Minibinder design against a PIN domain-containing protein from Desulfovibrionales

This site asks a binder to cover a largely helical surface where aromatic and aliphatic side chains lie among charges of both signs, so burying the nonpolar groups risks stranding the polar ones. The target is a PIN domain-containing protein from Desulfovibrionales, possibly one domain of it. All structures and binding effects here are computed estimates that experiments would have to confirm.

Target sequence: MAQSKILVDTNIYLRFAQSIHPLLFRPFCPDEFTLYITHRFQKEYDRQPRLREKFCWVNKDMYSENRSQRINISRAQQKEAVLANGYISDYNLAQSLGVQEVDIDILAHALALDVPVVTDDRDMTQLANVFSIGVWNSLELMKTMLDCNHLSQKDLDAVVGYMEYMEDLPWRRYIQDYARMFPQSKYNV

Starting binder sequence: RFFSRRDRRDIARFLIRYLNRRFGGDRNDDGRARYRLMAKLLRILLKRGDNNPVLLFIIIRRFREHQ

In silico complex, binder last:
């Protein structure tokens, strides 16, 4: 059974999971793509009052239980991720990229597990590329989900609508780029 | 100064041979982790067409720390 495992960053989770439940541990498409998040997410969320205020739904049982379904990792891979964190963190510092510790941990796990990450962050993408970690952005993820009928266009519109409502769009022209990629979206009228 | 493509290849070959000698028979989880990660990092250096001296420096420095 060869799942195509993918790690999501903190912001992807916060933007998607409220509107799409369950988001994680749910295979989609013939490739059986399956989304996961690392355990560091909970510590990061709990440490930031602004995240708890803005995304107050995160600690509801239904979402916490979904996050508890974690990516399988061997002891050797765990140790590899710890070592990888050092190399990635050093590069982040040396190049002043400003990627947060939680996201460096995601990249370290992705490198150790040989899986891609989902992120819309420019600096995280740059850092991933340095270490040859595959990167998807949120539009590519949504296109893949739509094309294989994992989600409907209405589901995707809810995700983007939530981003808009929360003023958490990944970049300035996101709605226009989304509308162009998804002709059936509610943003094309 | 920038390393030439030939110099990078020679360094990577040396490090691959060293890794095989130093860790190729190591069967515990620590040794496997070090070997697997270093092999990935060396492949990254060999695959890139550009000279990334910052990445190379970090790899060499941390490699020396494991000696």
């Amino acid at each position: 059974m060869a799942q195509s495992k993918i790690l999501v960053d903190t912001n992807i989770y916060l933007r998607f999971a409220q509107s799409i439940h369950p988001l994680l541990f749910r295979p989609f498409c013939p490739d059986e793509f399956t989304l996961y998040i690392t355990h560091r997410f909970q510590k990061e969320y709990d440490r930031q009052p602004r995240l708890r205020e803005k995304f107050c739904w995160v600690n509801k049982d239904m979402y916490s239980e979904n996050r508890s379904q974690r990516i399988n990792i061997s002891r050797a891979q765990q140790k590899e991720a710890v070592l990888a964190n050092g190399y990635i963190s050093d590069y982040n510092l040396a190049q002043s990229l400003g990627v947060q510790e939680v996201d460096i941990d995601i990249l370290a796990h992705a490198l150790a597990l040989d899986v891609p990450v989902v992120t819309d962050d420019r600096d995280m993408t740059q850092l991933a590329n340095v270490f040859s970690i595959g990167v998807w952005n949120s539009l590519e993820l949504m296109k893949t989900m739509l094309d294989c009928n994992h989600l409907s266009q209405k589901d995707l519109d809810a995700v983007v609508g939530y981003m808009e409502y929360m003023e958490d769009l990944p970049w300035r022209r996101y709605i226009q780029d989304y509308a162009r990629m998804f002709p059936q979206s509610k943003y094309n009228v | 100064r920038f390393f030439s493509r030939r110099d990078r290849r020679d360094i990577a070959r040396f490090l691959i041979r060293y890794l095989n000698r130093r860790f190729g028979g190591d069967r515990n989880d620590d040794g496997r982790a070090r070997y697997r990660l270093m092999a990935k990092l060396l492949r990254i250096l060999l695959k890139r067409g550009d000279n990334n001296p910052v990445l190379l420096f970090i790899i060499i420095r941390r490699f020396r720390e494991h000696q």

The 67-residue minibinder meets the target mainly through its second and third helices. Each round makes replacements in the template, the best binder so far, and is judged against it.

Round 1. With K40E and L41I, the predicted hold on the target is far looser than the template's. In helix 2, binder Lys40 forms salt bridges with target Glu80 and Asp114 and hydrogen bonds to the backbone of Leu111 and Ala112, while binder Leu41 rests on target Tyr87 and Phe131. The variant cannot be placed reliably. Glutamate plausibly repels the acidic site, though either replacement could contribute.

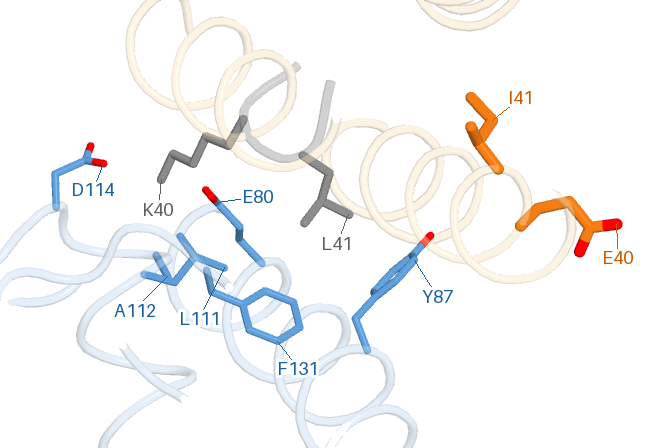
K40E and L41I laid onto the earlier design's pose near target Glu80, Tyr87, Asp114 and Phe131, with old side chains gray, new ones orange and target residues blue. In every panel, a dashed line is a polar contact in that particular model; a bond that most other predictions lack is treated as absent in the text.

Round 2. K40L with N52V is predicted to bind far worse. Leucine cannot make the lysine's polar bonds, and valine lacks the amide of binder loop residue Asn52, which hydrogen bonds to target Tyr91. Again the pose is uncertain. Both variants lose Lys40, suggesting that its charge matters, but neither isolates it.

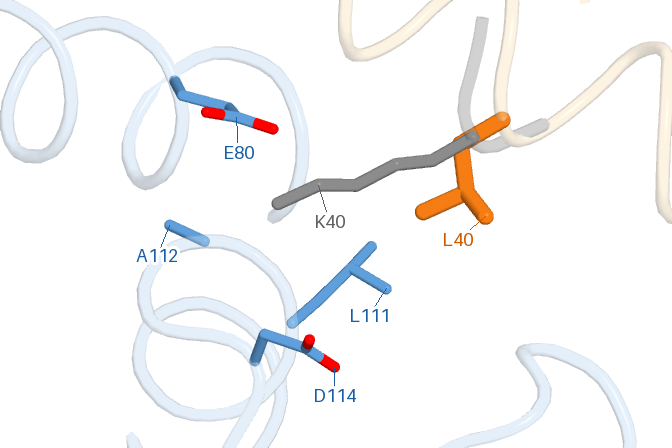
K40L beside target Glu80, Leu111, Ala112 and Asp114.

Round 3. For R32W with L37F, the predicted outlook is negative. Binder Arg32 only grazes target Ala76, and tryptophan finds no lasting contact. Phe37 keeps the leucine's contacts with target Leu83, Ala84 and Tyr87 but trades Glu80 for Leu111, and binder Ala33 also leaves Glu80. The ring may be too bulky here, although the tryptophan could share responsibility.

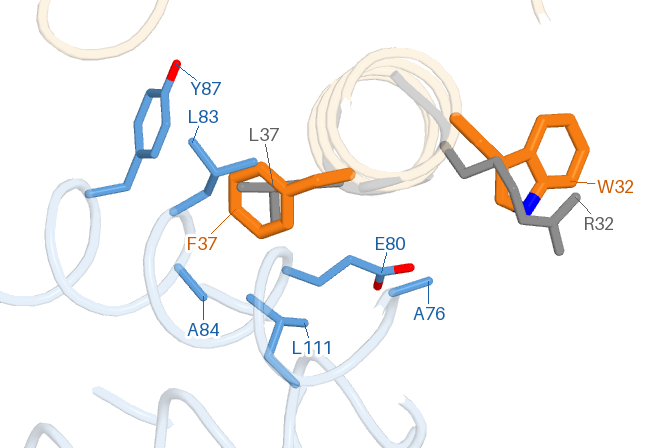
L37F and R32W with target Ala76, Glu80, Leu83, Ala84, Tyr87 and Leu111.

Round 4. The binder with D30N is comparable to the template in predicted binding. A hydrogen bond replaces the salt bridge and packing between binder Asp30 and target Lys79, and binder Lys40 gains contact with target Leu111. A neutral polar partner appears sufficient for Lys79. The template is unchanged.

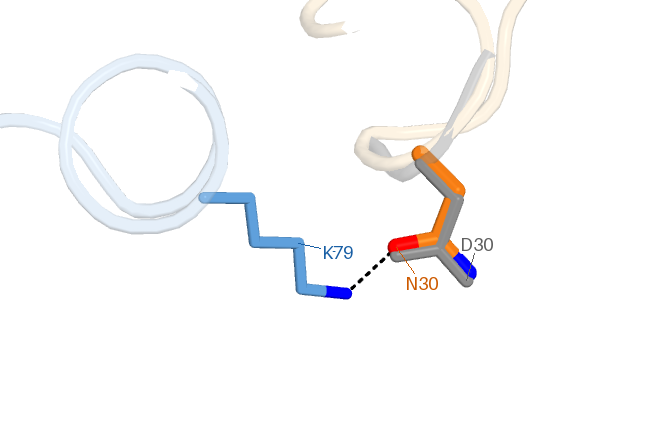
D30N beside target Lys79.

Round 5. Were the binder to take on A33Q and R62Y, the expected result would be a large loss of binding. Binder Ala33 lies against target Lys79 and Glu80, whereas glutamine touches Ala76 instead. In helix 3, Tyr62 still covers target Gly86 and Tyr87, but exchanges arginine's salt bridge with Asp90 for hydrogen bonds to Asp90 and the Gly86 backbone. Binder Asp29 and Lys40 also lose contacts. The new bonds apparently cannot offset these losses.

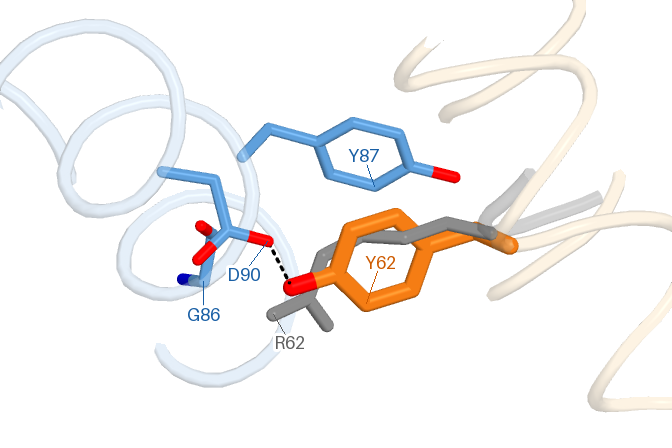
R62Y beside target Gly86, Tyr87 and Asp90.

Round 6. R32E with R61T leaves predicted binding about as good as before. Binder Glu32 settles against target Ala76, while Thr61 gives up arginine's salt bridge with target Asp90. That bridge seems dispensable, perhaps because binder Arg62 still pairs with the same carboxylate. Neither replacement is kept.

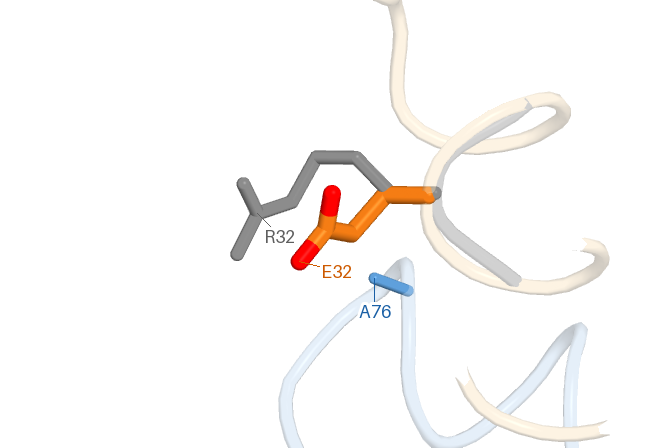
R32E beside target Ala76.

Round 7. With R62Y alone, the modelled hold is looser than the template's. Tyrosine now touches only target Tyr87, losing Gly86 and the Asp90 salt bridge, and binder Ile59 slips off Tyr87. Position 62 seems to need arginine's reach and charge. The larger drop in round 5 suggests that A33Q adds a cost of its own.

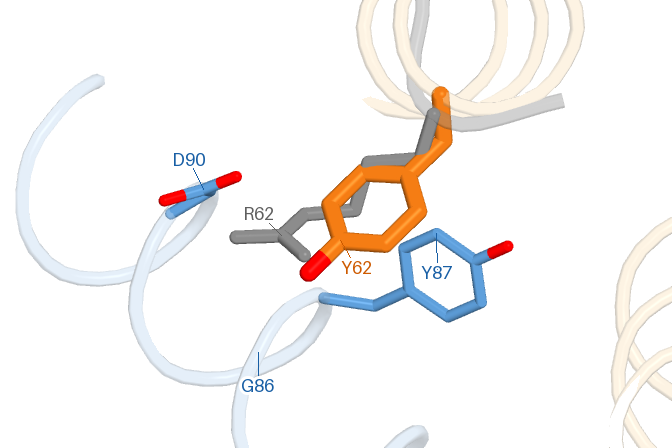
R62Y with target Gly86, Tyr87 and Asp90.

Round 8. R32K with R62I is computed to bind far worse. Binder Lys32 rests on target Ala76, but Ile62, short and uncharged, keeps only Tyr87. Binder Leu37 and Leu41 lose target Glu80 and Tyr87 respectively, so the disturbance extends into helix 2. This fits a need for Arg62, though R32K is not tested separately.

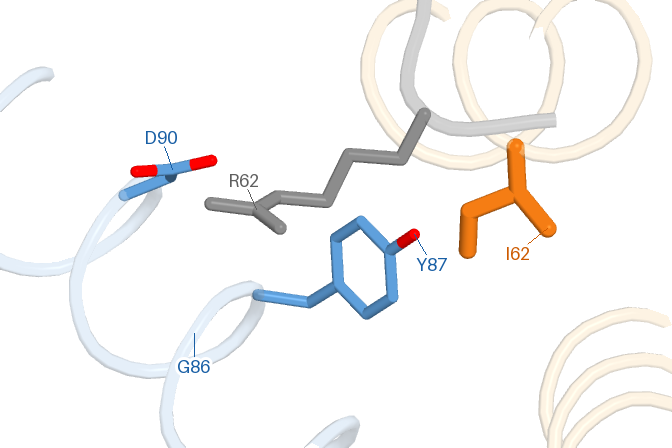
R62I beside target Gly86, Tyr87 and Asp90.

Round 9. For D29P with R36A, the predicted outlook is neutral. In the loop before helix 2, proline retains the aspartate's contacts with target Ala76 and Lys79 but not Arg75. Binder Ala36 cannot form arginine's salt bridge with target Glu80, which may matter little while binder Lys40 serves that acid. The template stands.

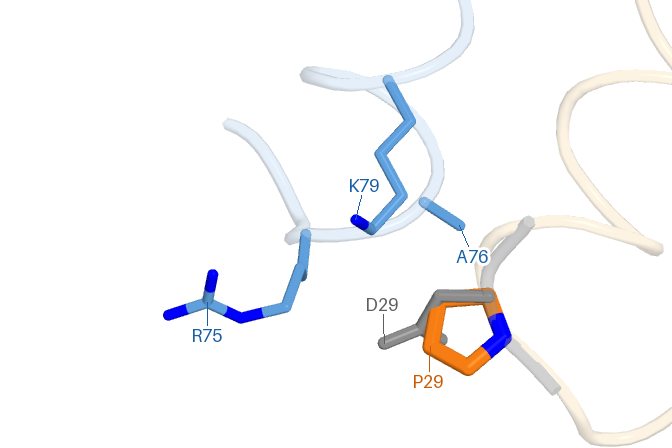
D29P beside target Arg75, Ala76 and Lys79.

Round 10. The binder with A33I is predicted to bind more strongly than the template. Isoleucine keeps alanine's contacts with target Lys79 and Glu80 and adds Ala76. Its branched hydrocarbon probably fills space along the nonpolar stems of those charged side chains, which polar glutamine may suit poorly. The gain comes even though binder Asp29 loses packing and Arg36 loses its Glu80 bridge. This variant becomes the template.

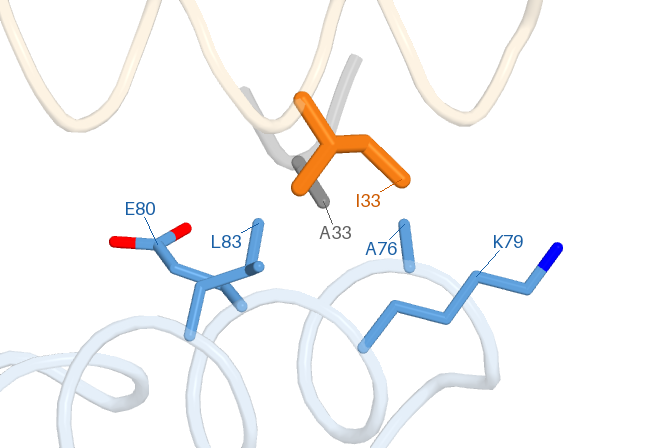
A33I among target Ala76, Lys79, Glu80 and Leu83.

Round 11. Adopting I16L and R48K is expected to improve binding. Binder position 16, in helix 1, stays clear of the target. Binder Lys48 preserves arginine's hydrogen bond to the target Asn129 backbone and adds packing against Val130 and Ser132. The slimmer side chain may fit more closely, but an indirect effect of Leu16 cannot be excluded. Both replacements enter the template.

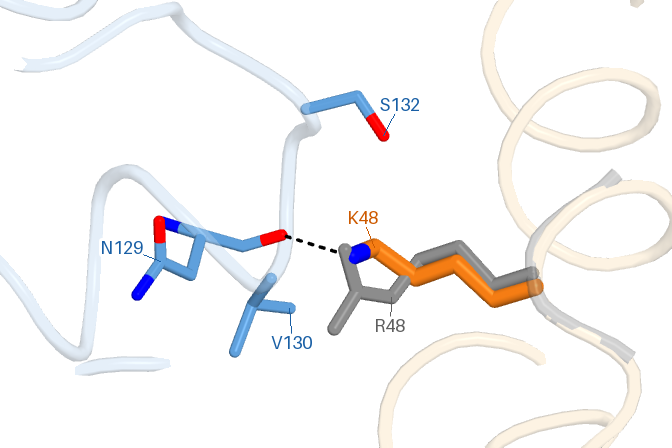
R48K beside target Asn129, Val130 and Ser132.

Round 12. I58M leaves the binder about equally good by prediction. In helix 3, methionine covers target Tyr87, Asp90 and Tyr91 just as isoleucine does, although binder Val54, Leu55 and Arg62 each shed a contact. Either nonpolar shape appears to suit this aromatic surface. The template keeps Ile58.

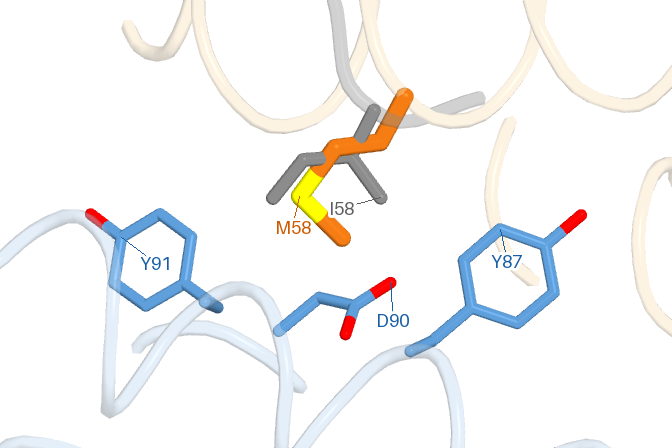
I58M against target Tyr87, Asp90 and Tyr91.

Round 13. With N52D, the predicted hold is neither firmer nor looser. Binder Asp52 keeps the hydrogen bond to target Tyr91 and also leans on that residue. Amide and carboxylate can both accept a bond from a tyrosine hydroxyl, which may explain the tie. Asn52 stays.

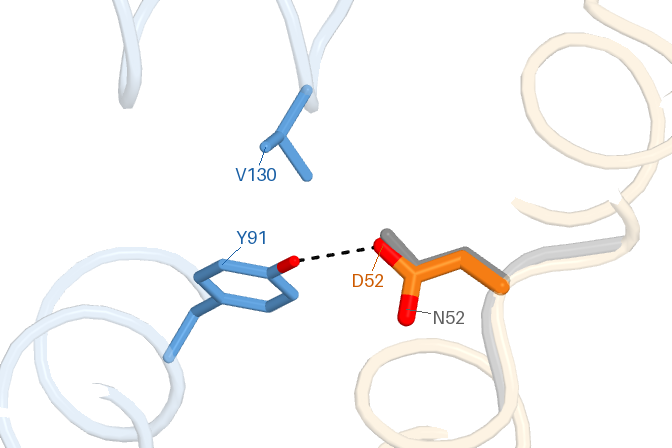
N52D near target Tyr91 and Val130.

Round 14. R43K with I58R is predicted to bind far worse. Binder position 43 has no lasting target contact with either side chain. Arg58 bridges to target Asp90 and touches Ala94 but abandons Tyr87 and Tyr91, while binder Arg61 loses its own Asp90 bridge. Trading aromatic packing for a redundant charge is the likely cost, though R43K may contribute.

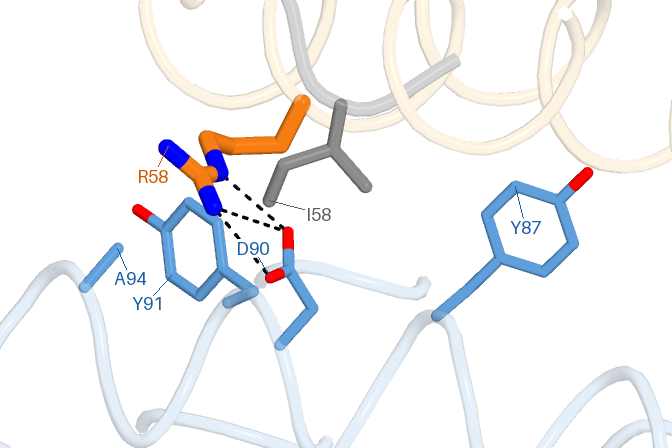
I58R with target Tyr87, Asp90, Tyr91 and Ala94.

Round 15. For I11M, the computed outlook is neutral. Neither side chain at this helix 1 position engages the target, so one nonpolar residue replaces another away from the interface. The template is unchanged.

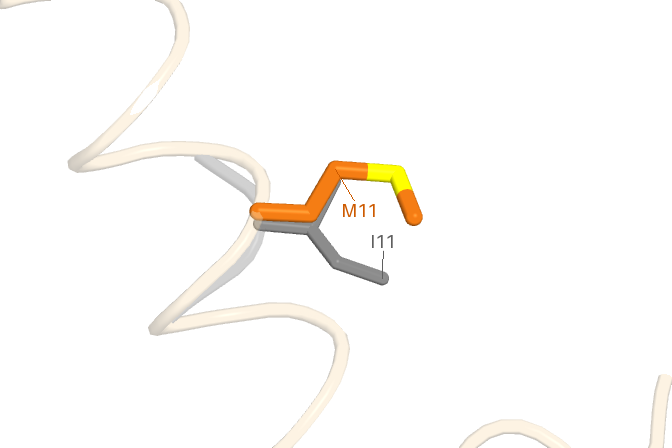
I11M, with no target residue close enough to be drawn.

Round 16. The binder with I33S is weaker than the template in predicted binding. Serine gives up isoleucine's packing on target Ala76, Lys79 and Glu80 and merely brushes Leu83. A small polar group presumably leaves this space unfilled, supporting the case for nonpolar bulk.

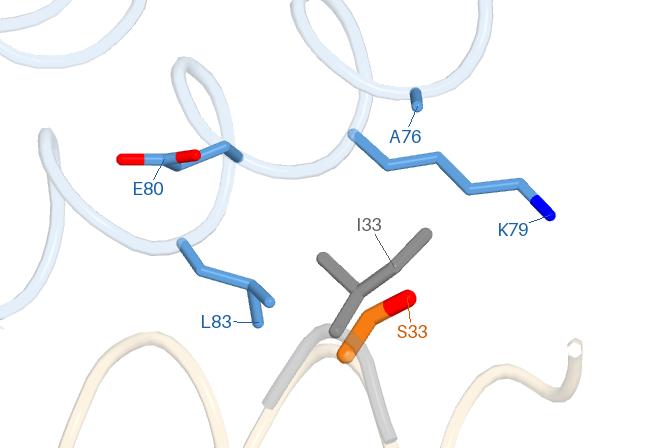
I33S among target Ala76, Lys79, Glu80 and Leu83.

Round 17. Were the binder to take on R43K and I59V, a loss of binding would be expected. Binder Lys43 again stays off the target, while Val59, in helix 3, sits against target Tyr87, which the template's isoleucine only grazes. These contacts do not explain the loss, and neither replacement is isolated.

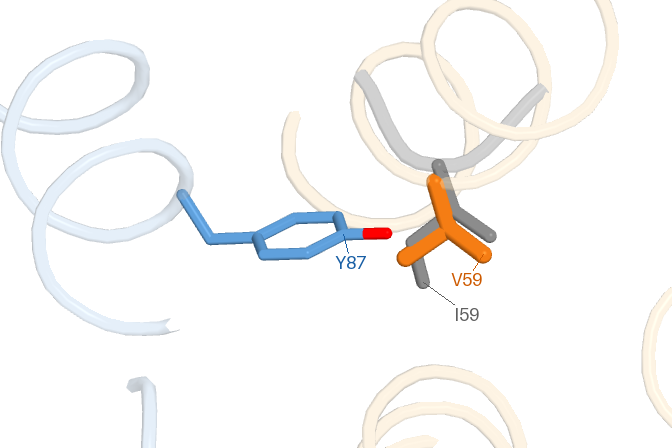
I59V beside target Tyr87.

The best design overall is the template from round 11, carrying I16L, A33I and R48K. It is predicted to bind far better than the starting binder, with a confidently modelled interface.

Final binder sequence: RFFSRRDRRDIARFLLRYLNRRFGGDRNDDGRIRYRLMAKLLRILLKKGDNNPVLLFIIIRRFREHQ

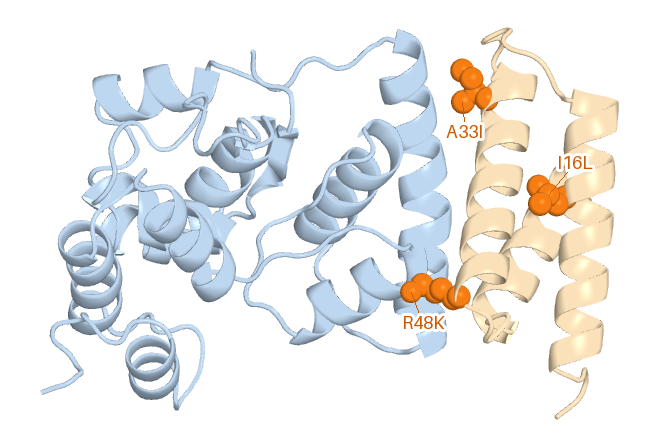
The final complex, with the target pale blue, the binder pale orange and side chains that differ from the start as orange spheres.

For this target, the predictions favor a nonpolar center flanked by well-placed positive charges. Binder Leu37, Leu41, Ile44, Val54, Leu55 and Ile58 cover the patch around target Leu83, Tyr87, Tyr91 and Phe131, with methionine tolerated at 58. Binder position 33 favors isoleucine against target Ala76, Lys79 and Glu80, the one gain traced to a single replacement.

Around that center, the predictions favor binder Arg62 facing target Asp90 and, on evidence from paired replacements, Lys40 at target Glu80 and Lys48 at the Asn129 backbone. Binder positions 30 and 52 accept aspartate or asparagine opposite target Lys79 and Tyr91, and the salt bridges from binder positions 36 and 61 appear optional. The clearest things to avoid are serine at 33 and loss of arginine at 62. Removing the lysine at 40, or placing glutamine at 33, phenylalanine at 37 or arginine at 58, also looks unfavorable, though each is seen only alongside another replacement.